Researcher: The target is a DUF4258 domain-containing protein from Chitinophagaceae: MGKQKYTYLLAILVLAVLFWINRGQRGDAGSKAPAGAGSGGYESMIDRQGARLIFSKHARCRMGCRQIDEQEVREIIASGRINADKVEDSRKGISIPLEGVTRDGQRVRIVVAPKKNREMVLVTVIDLDTEWACECP

The starting design is a 72-residue minibinder: EDDFDDFFDFRFFSYMDSIFENAGFDDVFENGNGTTTTSAIAAILDEHGLTEDDYQEYLRYREYLRERGLLA

Here is the predicted structure of the unmutated complex.
Amino acid sequence: MGKQKYTYLLAILVLAVLFWINRGQRGDAGSKAPAGAGSGGYESMIDRQGARLIFSKHARCRMGCRQIDEQEVREIIASGRINADKVEDSRKGISIPLEGVTRDGQRVRIVVAPKKNREMVLVTVIDLDTEWACECP
Amino acid sequence: EDDFDDFFDFRFFSYMDSIFENAGFDDVFENGNGTTTTSAIAAILDEHGLTEDDYQEYLRYREYLRERGLLA
Repeated sequence: MGKQKYTYLLAILVLAVLFWINRGQRGDAGSKAPAGAGSGGYESMIDRQGARLIFSKHARCRMGCRQIDEQEVREIIASGRINADKVEDSRKGISIPLEGVTRDGQRVRIVVAPKKNREMVLVTVIDLDTEWACECP
Repeated sequence: EDDFDDFFDFRFFSYMDSIFENAGFDDVFENGNGTTTTSAIAAILDEHGLTEDDYQEYLRYREYLRERGLLA
């Protein structure tokens, strides 16, 4: 009887089991956190603790009409995903979107513009599911 | 709190302007085709989750700069 066939079958099963274990949540390989898309450039620009987050009057008005409060903004800054495909980088500056779901289930995008000294300006807040009418000046 | 001038929010202007520049719209009214321009602008706004209110604020800022010779 071909004992080599059993060896190949066991090896295939072991590799399949290791592949299942290594798929993780989104099927990414590896047991450690994978290198994320866009993590090399944009992540280093974001202060996840938001120690010097500047709220403009534009941003505060949009927060009001779009029902996204400061705690939710800070939660998305702390743990939201950078959407590298929506980063707007030009000679006028860079705007980096952070996305997440608030505790009450809103899907939101928090757009920040990094500055010097770990400052970030809150550019705007966006509800990705609902269009809110805003009477902002 | 913030010290920004409410009349002109430079960061919001720069964000909107970069969106249109990166989509190939350096001057959103230069071609003069209102219907096609309106449809293309609406698609760009929808792609970014922005609204007509955001666009009108951006247009007010561009007009302010244009009147003062600050647009190229």

Where do they meet?

Modeller: All structures and binding effects here are computed, not measured. The binder's first helix lies across target strands carrying V111, V123 and E88, and reaches the target's H58. Its third helix meets target K86, E88 and R109, while its acidic fourth helix faces target R62 and R66.

Researcher: Does swapping D to T at position 9, Y to S at 15 and H to F at 48 make it bind better?

Modeller: No, predicted binding is far worse, with no reliable pose. Originally, binder D9 hydrogen-bonds to target S56, H48 to target E88, and Y15 rests against target E88, S95, V111 and V123. Serine cannot fill a ring's space and phenylalanine lacks histidine's polar atoms, but the effects cannot be separated. The start remains the running best.

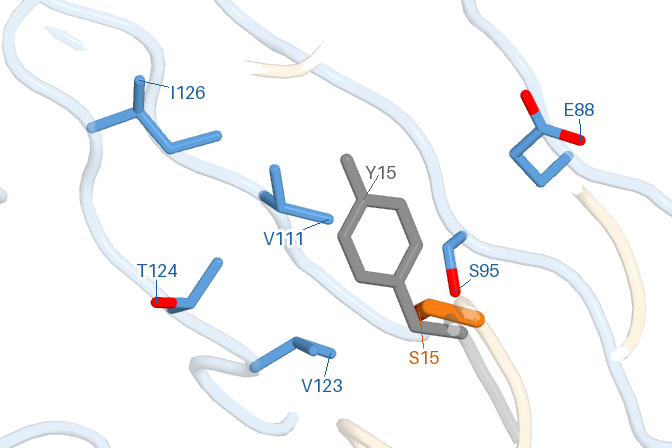
Y to S at position 15, overlaid on the earlier pose, with the old side chain gray, the new orange, and target residues including E88, V111 and V123 blue. These views use one predicted model apiece and draw its polar contacts as dashes; the text follows the consensus of the predictions, so the two can differ.

Researcher: How is recognition affected by F to G at position 13, T to D at 51 and E to H at 57?

Modeller: Predicted recognition suffers, so the swaps are dropped. In the binder's fourth helix, H57 still touches target H58 but loses glutamate's hydrogen bond to it and the salt bridge to target R62. Loop residue 51 trades a hydrogen bond for a salt bridge with target R66 and leaves target E131. Binder F13 had little contact to lose.

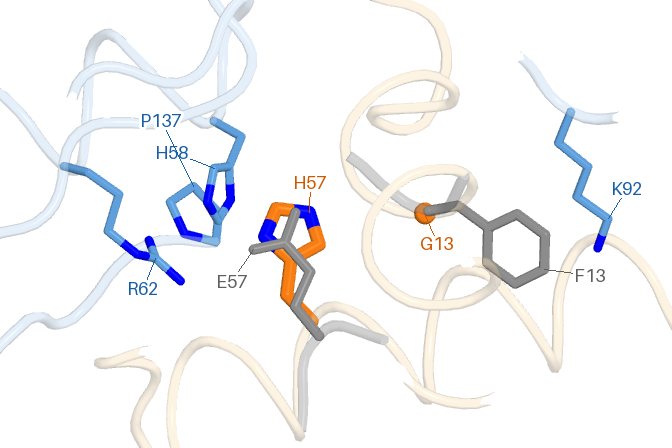
E to H at position 57 and F to G at 13, with target H58, R62 and K92.

Researcher: Summarise the consequence of D to Y at position 2, D to S at 9 and Y to R at 15.

Modeller: Greatly reduced binding is predicted, and the design has no dependable placement. Binder D2 only grazes target K57, so I suspect the better-connected positions 9 and 15 in the first helix.

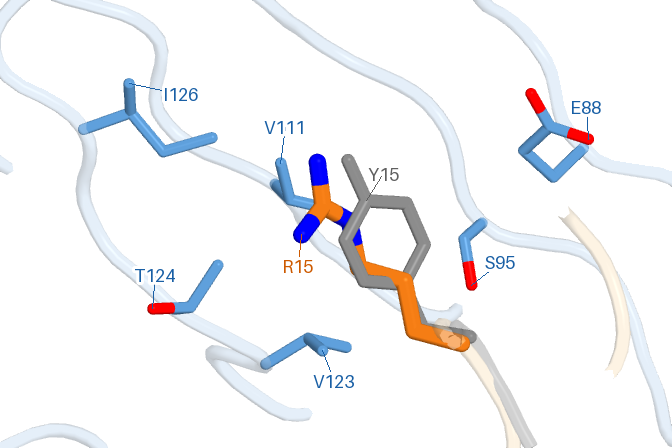
Y to R at position 15, overlaid on the earlier pose, with target E88, V111 and V123.

Researcher: Does Y to F at position 15 alone improve binding?

Modeller: No, predicted binding stays about the same. Phenylalanine meets the same target residues, E88, S95, V111 and V123, suggesting that the ring does the work and the hydroxyl is dispensable. The running best keeps tyrosine.

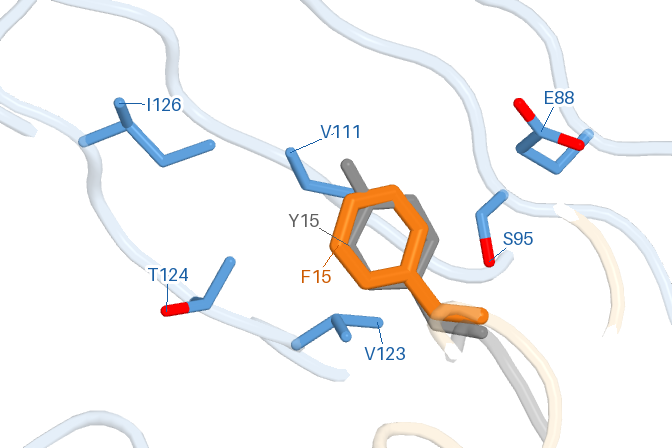
Y to F at position 15, with target E88, S95, V111 and V123.

Researcher: What happens to recognition with E to M at position 1, G to D at 49 and E to A at 57?

Modeller: It looks essentially the same in the model, so nothing is kept. Binder residue 1 stays free, and A57 gives up the bonds to target H58 and R62. However, loop residue D49 gains a salt bridge to target R109, and binder F8 settles against target I54 and S56. Either these gains compensate or the glutamate contributes little.

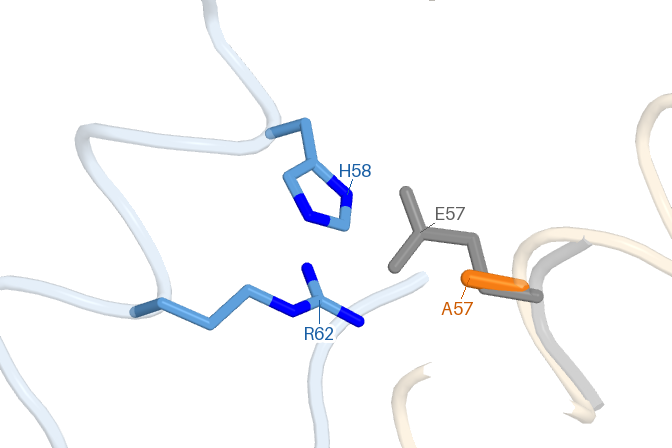
E to A at position 57, the old binder overlaid on the new pose, with target H58 and R62.

Researcher: Sum up F to M at position 10, F to W at 12 and F to G at 13.

Modeller: Essentially unaltered binding is predicted, and the start stands. In the binder's first helix, W12 keeps contact with target H58 and exchanges target V123 for T124, so a larger ring seems to fit. The other swaps remove only glancing contacts with target K92.

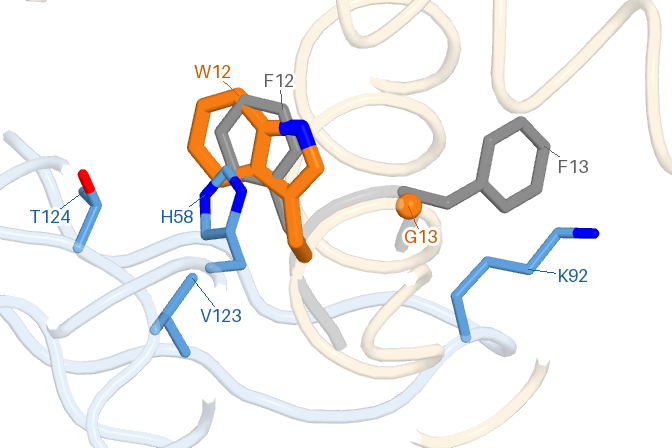
F to W at position 12 and F to G at 13, with target H58, K92, V123 and T124.

Researcher: Is binding better with F to A at position 4, F to L at 12 and I to V at 19?

Modeller: No, it is predicted to be far worse, without a trustworthy pose. Binder F4 has no lasting contact, but F12 lies against target H58 and V123, and I19 against target E88. Shrinking those two may leave the first helix poorly packed, though neither swap is isolated.

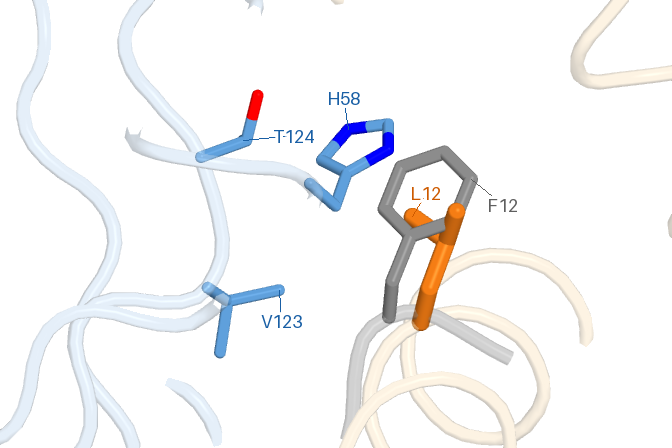
F to L at position 12, with target H58, V123 and T124.

Researcher: How does Y to R at position 15, by itself, affect recognition?

Modeller: Predicted recognition suffers badly, and no convincing complex forms. Arginine probably cannot replace a ring over the target's nonpolar V111 and V123, even with acidic E88 nearby. This swap alone could account for the earlier loss in the design containing it.

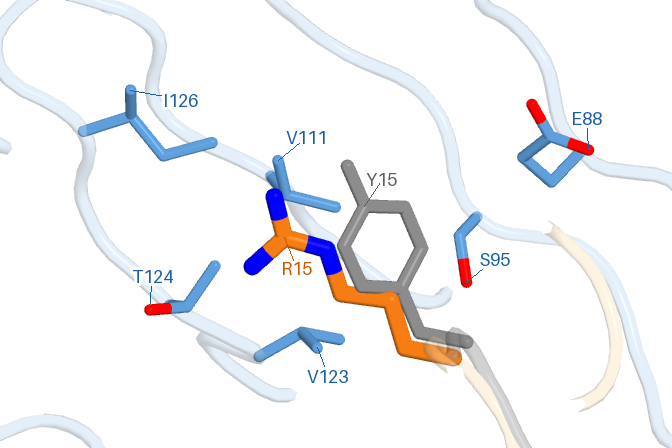
Y to R at position 15, overlaid on the earlier pose, with target E88, S95, V111 and V123.

Researcher: What is the binding consequence of D to Y at position 53?

Modeller: About the same binding is expected. In the binder's fourth helix, aspartate hydrogen-bonds to the backbone of target C134, whereas tyrosine lies along target A133, C134 and E135. The added packing may offset the lost bond. Aspartate stays.

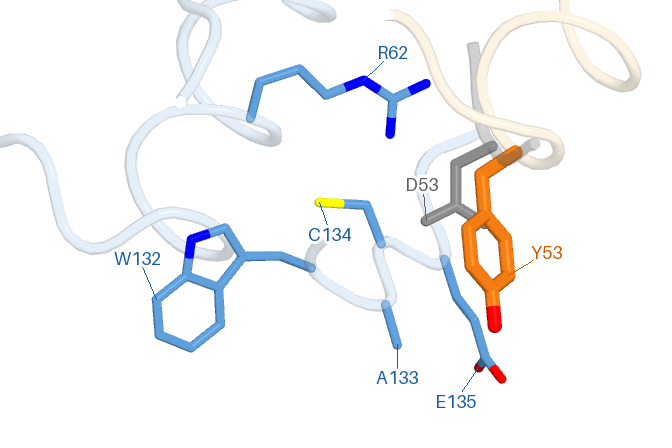
D to Y at position 53, the old binder overlaid on the new pose, with target A133, C134 and E135.

Researcher: Does combining D to Y at position 17, D to Y at 53 and D to Q at 54 help?

Modeller: No, modelled binding is far worse and the pose becomes uncertain. Binder D17 forms a salt bridge with target K92, and D54 with both R62 and R66, which neutral replacements cannot do. Since the swap at 53 is tolerated alone, those lost pairings are the likelier cause.

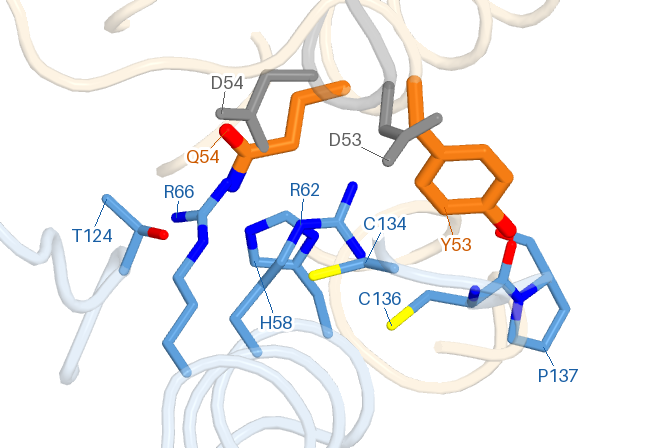
D to Y at position 53 and D to Q at 54, overlaid on the earlier pose, with target R62, R66 and C134.

Researcher: How does recognition respond to F to N at position 10, E to F at 21 and D to S at 54?

Modeller: It falls sharply in the prediction, again with no reliable placement. Binder F10 hardly meets the target, but E21 in the first helix pairs with target R91, and D54 with the two arginines. Position 54 is a recurring suspect, although other swaps accompany it.

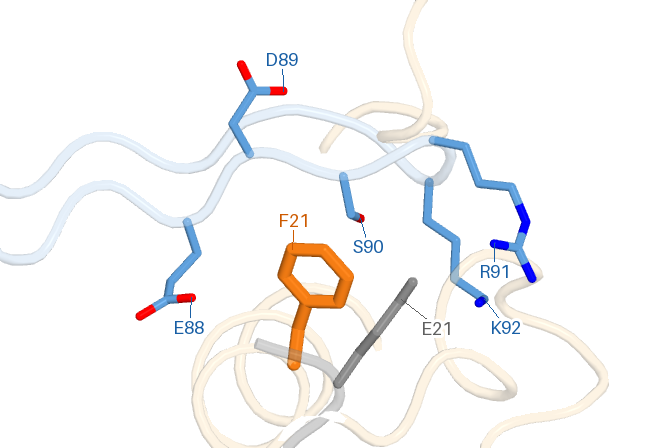
E to F at position 21, overlaid on the earlier pose, with target S90, R91 and K92.

Researcher: Summarise R to Y at position 11, E to Q at 47 and D to N at 54.

Modeller: Much reduced binding is predicted, with no settled pose, so the start is still the running best. Binder R11 lies against target K115 and V121, and E47 pairs with target K86. Asparagine at 54 preserves size but not charge, which may matter, though the other swaps could contribute.

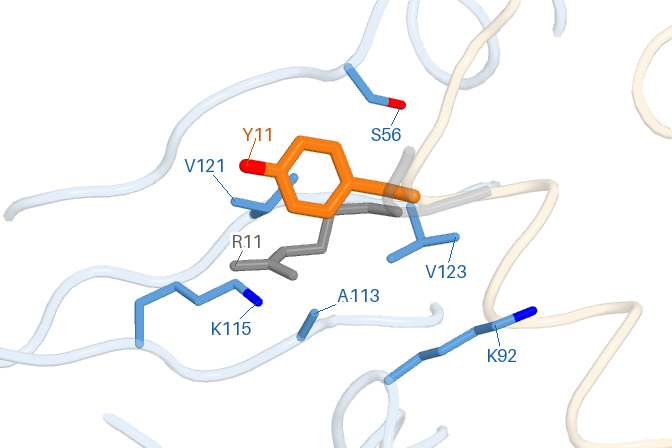
R to Y at position 11, with target A113, K115 and V121.

Researcher: Does D to Y at position 3 make it bind better?

Modeller: Yes, predicted binding goes up, and this becomes the running best. Neither residue, in the binder's opening loop, holds a steady contact with the target, so the contacts do not explain the gain.

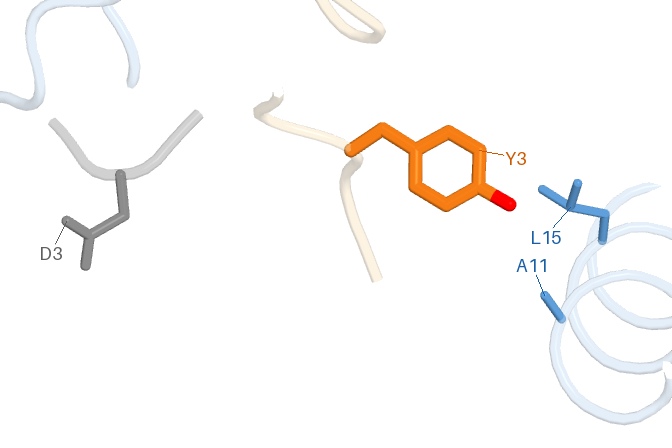
D to Y at position 3, the old binder overlaid on the new pose, with target A11 and L15.

Researcher: On that background, what do R to Y at position 11, N to D at 22 and A to P at 72 do to recognition?

Modeller: Predicted recognition improves, and all three carry forward. Binder Y11 covers target A113 and V121 as arginine did, and a neutral ring may better suit this patch beside target K115. The pose shifts, bringing binder F8 onto target I54, S56 and V121, while D9 and H48 lose hydrogen bonds to target S56 and E88, respectively. Binder D22 replaces a hydrogen bond to E88 with a nearby like charge, and P72 stays off the interface. No single swap can take the credit.

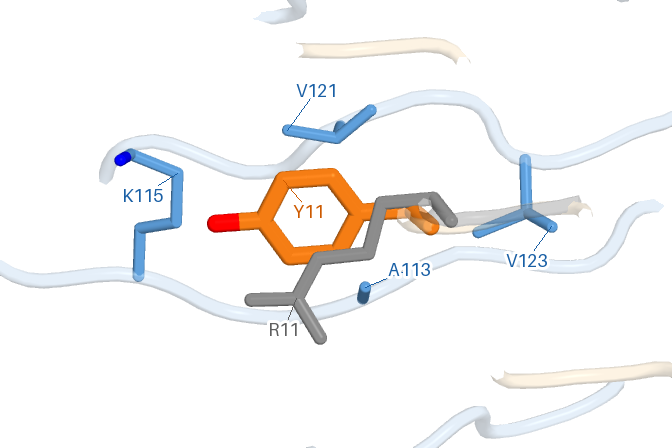
R to Y at position 11, the old binder overlaid on the new pose, with target A113, K115 and V121.

Researcher: Give the consequence of Y to D at position 3, D to Y at 9 and T to Y at 51.

Modeller: Greatly reduced binding is computed, so none is kept. Binder Y9 still touches target H58 but loses aspartate's hydrogen bonds to the backbone of target K57 and H58. Binder Y51 bonds to the backbone of target D127 and T130 instead of R66, and the pose moves. The design also undoes the helpful swap at 3, so the blame may be shared.

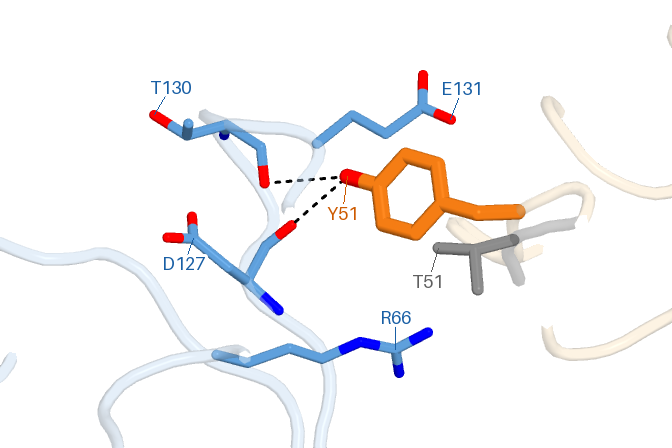
T to Y at position 51, the old binder overlaid on the new pose, with target R66, D127 and T130.

Researcher: Does F to Y at position 10 strengthen binding?

Modeller: No, predicted binding stays about level. Either ring only brushes target K92 from the first helix, apparently leaving the hydroxyl little to do. The running best is unchanged.

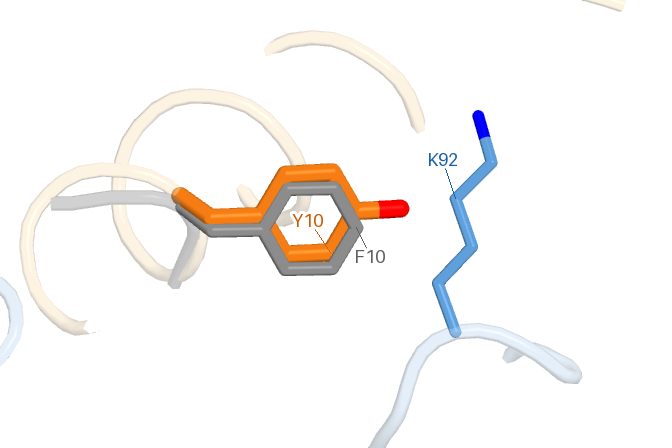
F to Y at position 10, with target K92.

Researcher: How does recognition fare with D to N at position 9, F to Y at 10 and D to K at 46?

Modeller: It improves in the model, giving a new running best. Binder N9 keeps the bonds to the backbone of target K57 and H58, so these need no charge. Binder Y10 now rests on target K92. In the third helix, K46 makes no lasting contact but removes a negative charge near target E131, possibly easing repulsion. Since the swap at 10 does little alone, the gain probably involves 9 or 46.

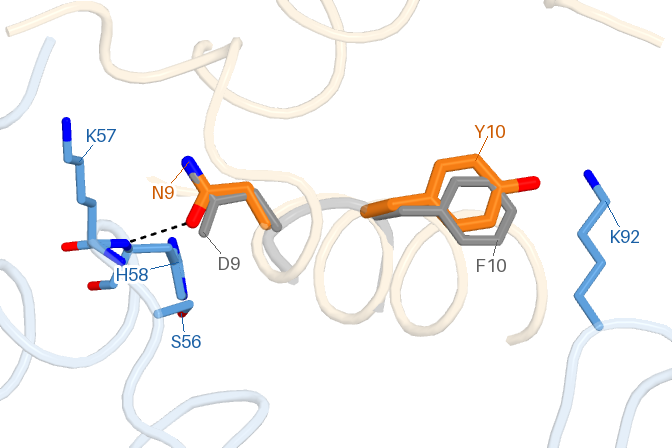
D to N at position 9 and F to Y at 10, with target K57, H58 and K92.

Researcher: Sum up D to P at position 6, F to E at 8 and F to Y at 13.

Modeller: Reduced binding is predicted, and the design is set aside. Binder positions 6 and 13 have no stable contact before or after, which points toward 8. Glutamate there abandons the ring's packing with target I54 and V121 and bonds to the backbone of target K57, while binder N9 loses both its bonds to the target backbone.

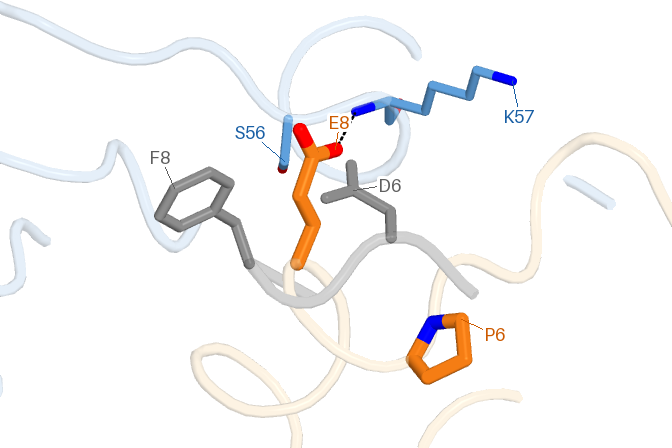
F to E at position 8 and D to P at 6, the old binder overlaid on the new pose, with target S56 and K57.

Researcher: Does D to E at position 54 give better binding?

Modeller: No, it is predicted to bind far worse. Glutamate keeps the salt bridge to target R66 but merely leans on R62, which pairs with binder D53 instead. Binder T51 and N9 also lose their hydrogen bonds. With charge unchanged, one extra methylene appears enough to disturb the fit.

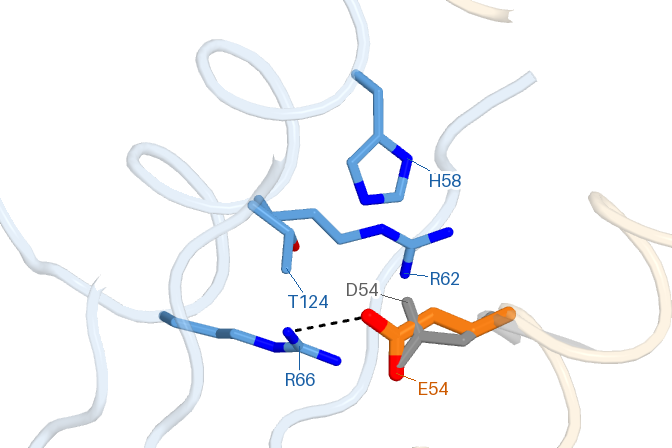
D to E at position 54, with target H58, R62 and R66.

Researcher: Which design is best overall?

Modeller: The one combining D to Y at position 3, D to N at 9, F to Y at 10, R to Y at 11, N to D at 22, D to K at 46 and A to P at 72. Its interface is confidently modelled, and its predicted binding is far better than the start's.

Its sequence is: EDYFDDFFNYYFFSYMDSIFEDAGFDDVFENGNGTTTTSAIAAILKEHGLTEDDYQEYLRYREYLRERGLLP

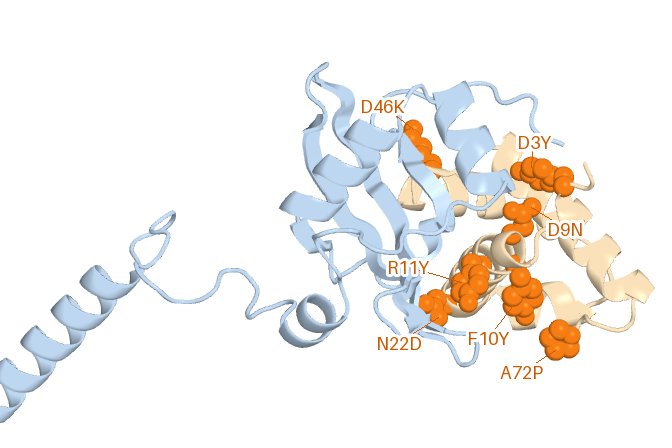
The final complex, with the target pale blue, the binder pale orange and side chains that differ from the start as orange spheres.

Researcher: What does this target want from a binder?

Modeller: The predictions favour an aromatic face on the first helix. The clearest case is position 15, where tyrosine or phenylalanine covers target V111 and V123. Combined swaps also suggest rings at 8, 11 and 12, against target I54, A113, V121 and H58, and a short hydrogen-bonding residue, asparagine or aspartate, at 9.

On the fourth helix they favour aspartate at 54, pairing with target R62 and R66, while neighbouring 53 also accepts tyrosine. Tyrosine at 3 is favoured for reasons the contacts leave open.

They argue against arginine at 15 and a longer acid at 54, and, less directly, against neutralising 54, shrinking the packing residues at 12, 15 and 19, or putting an acid at 8.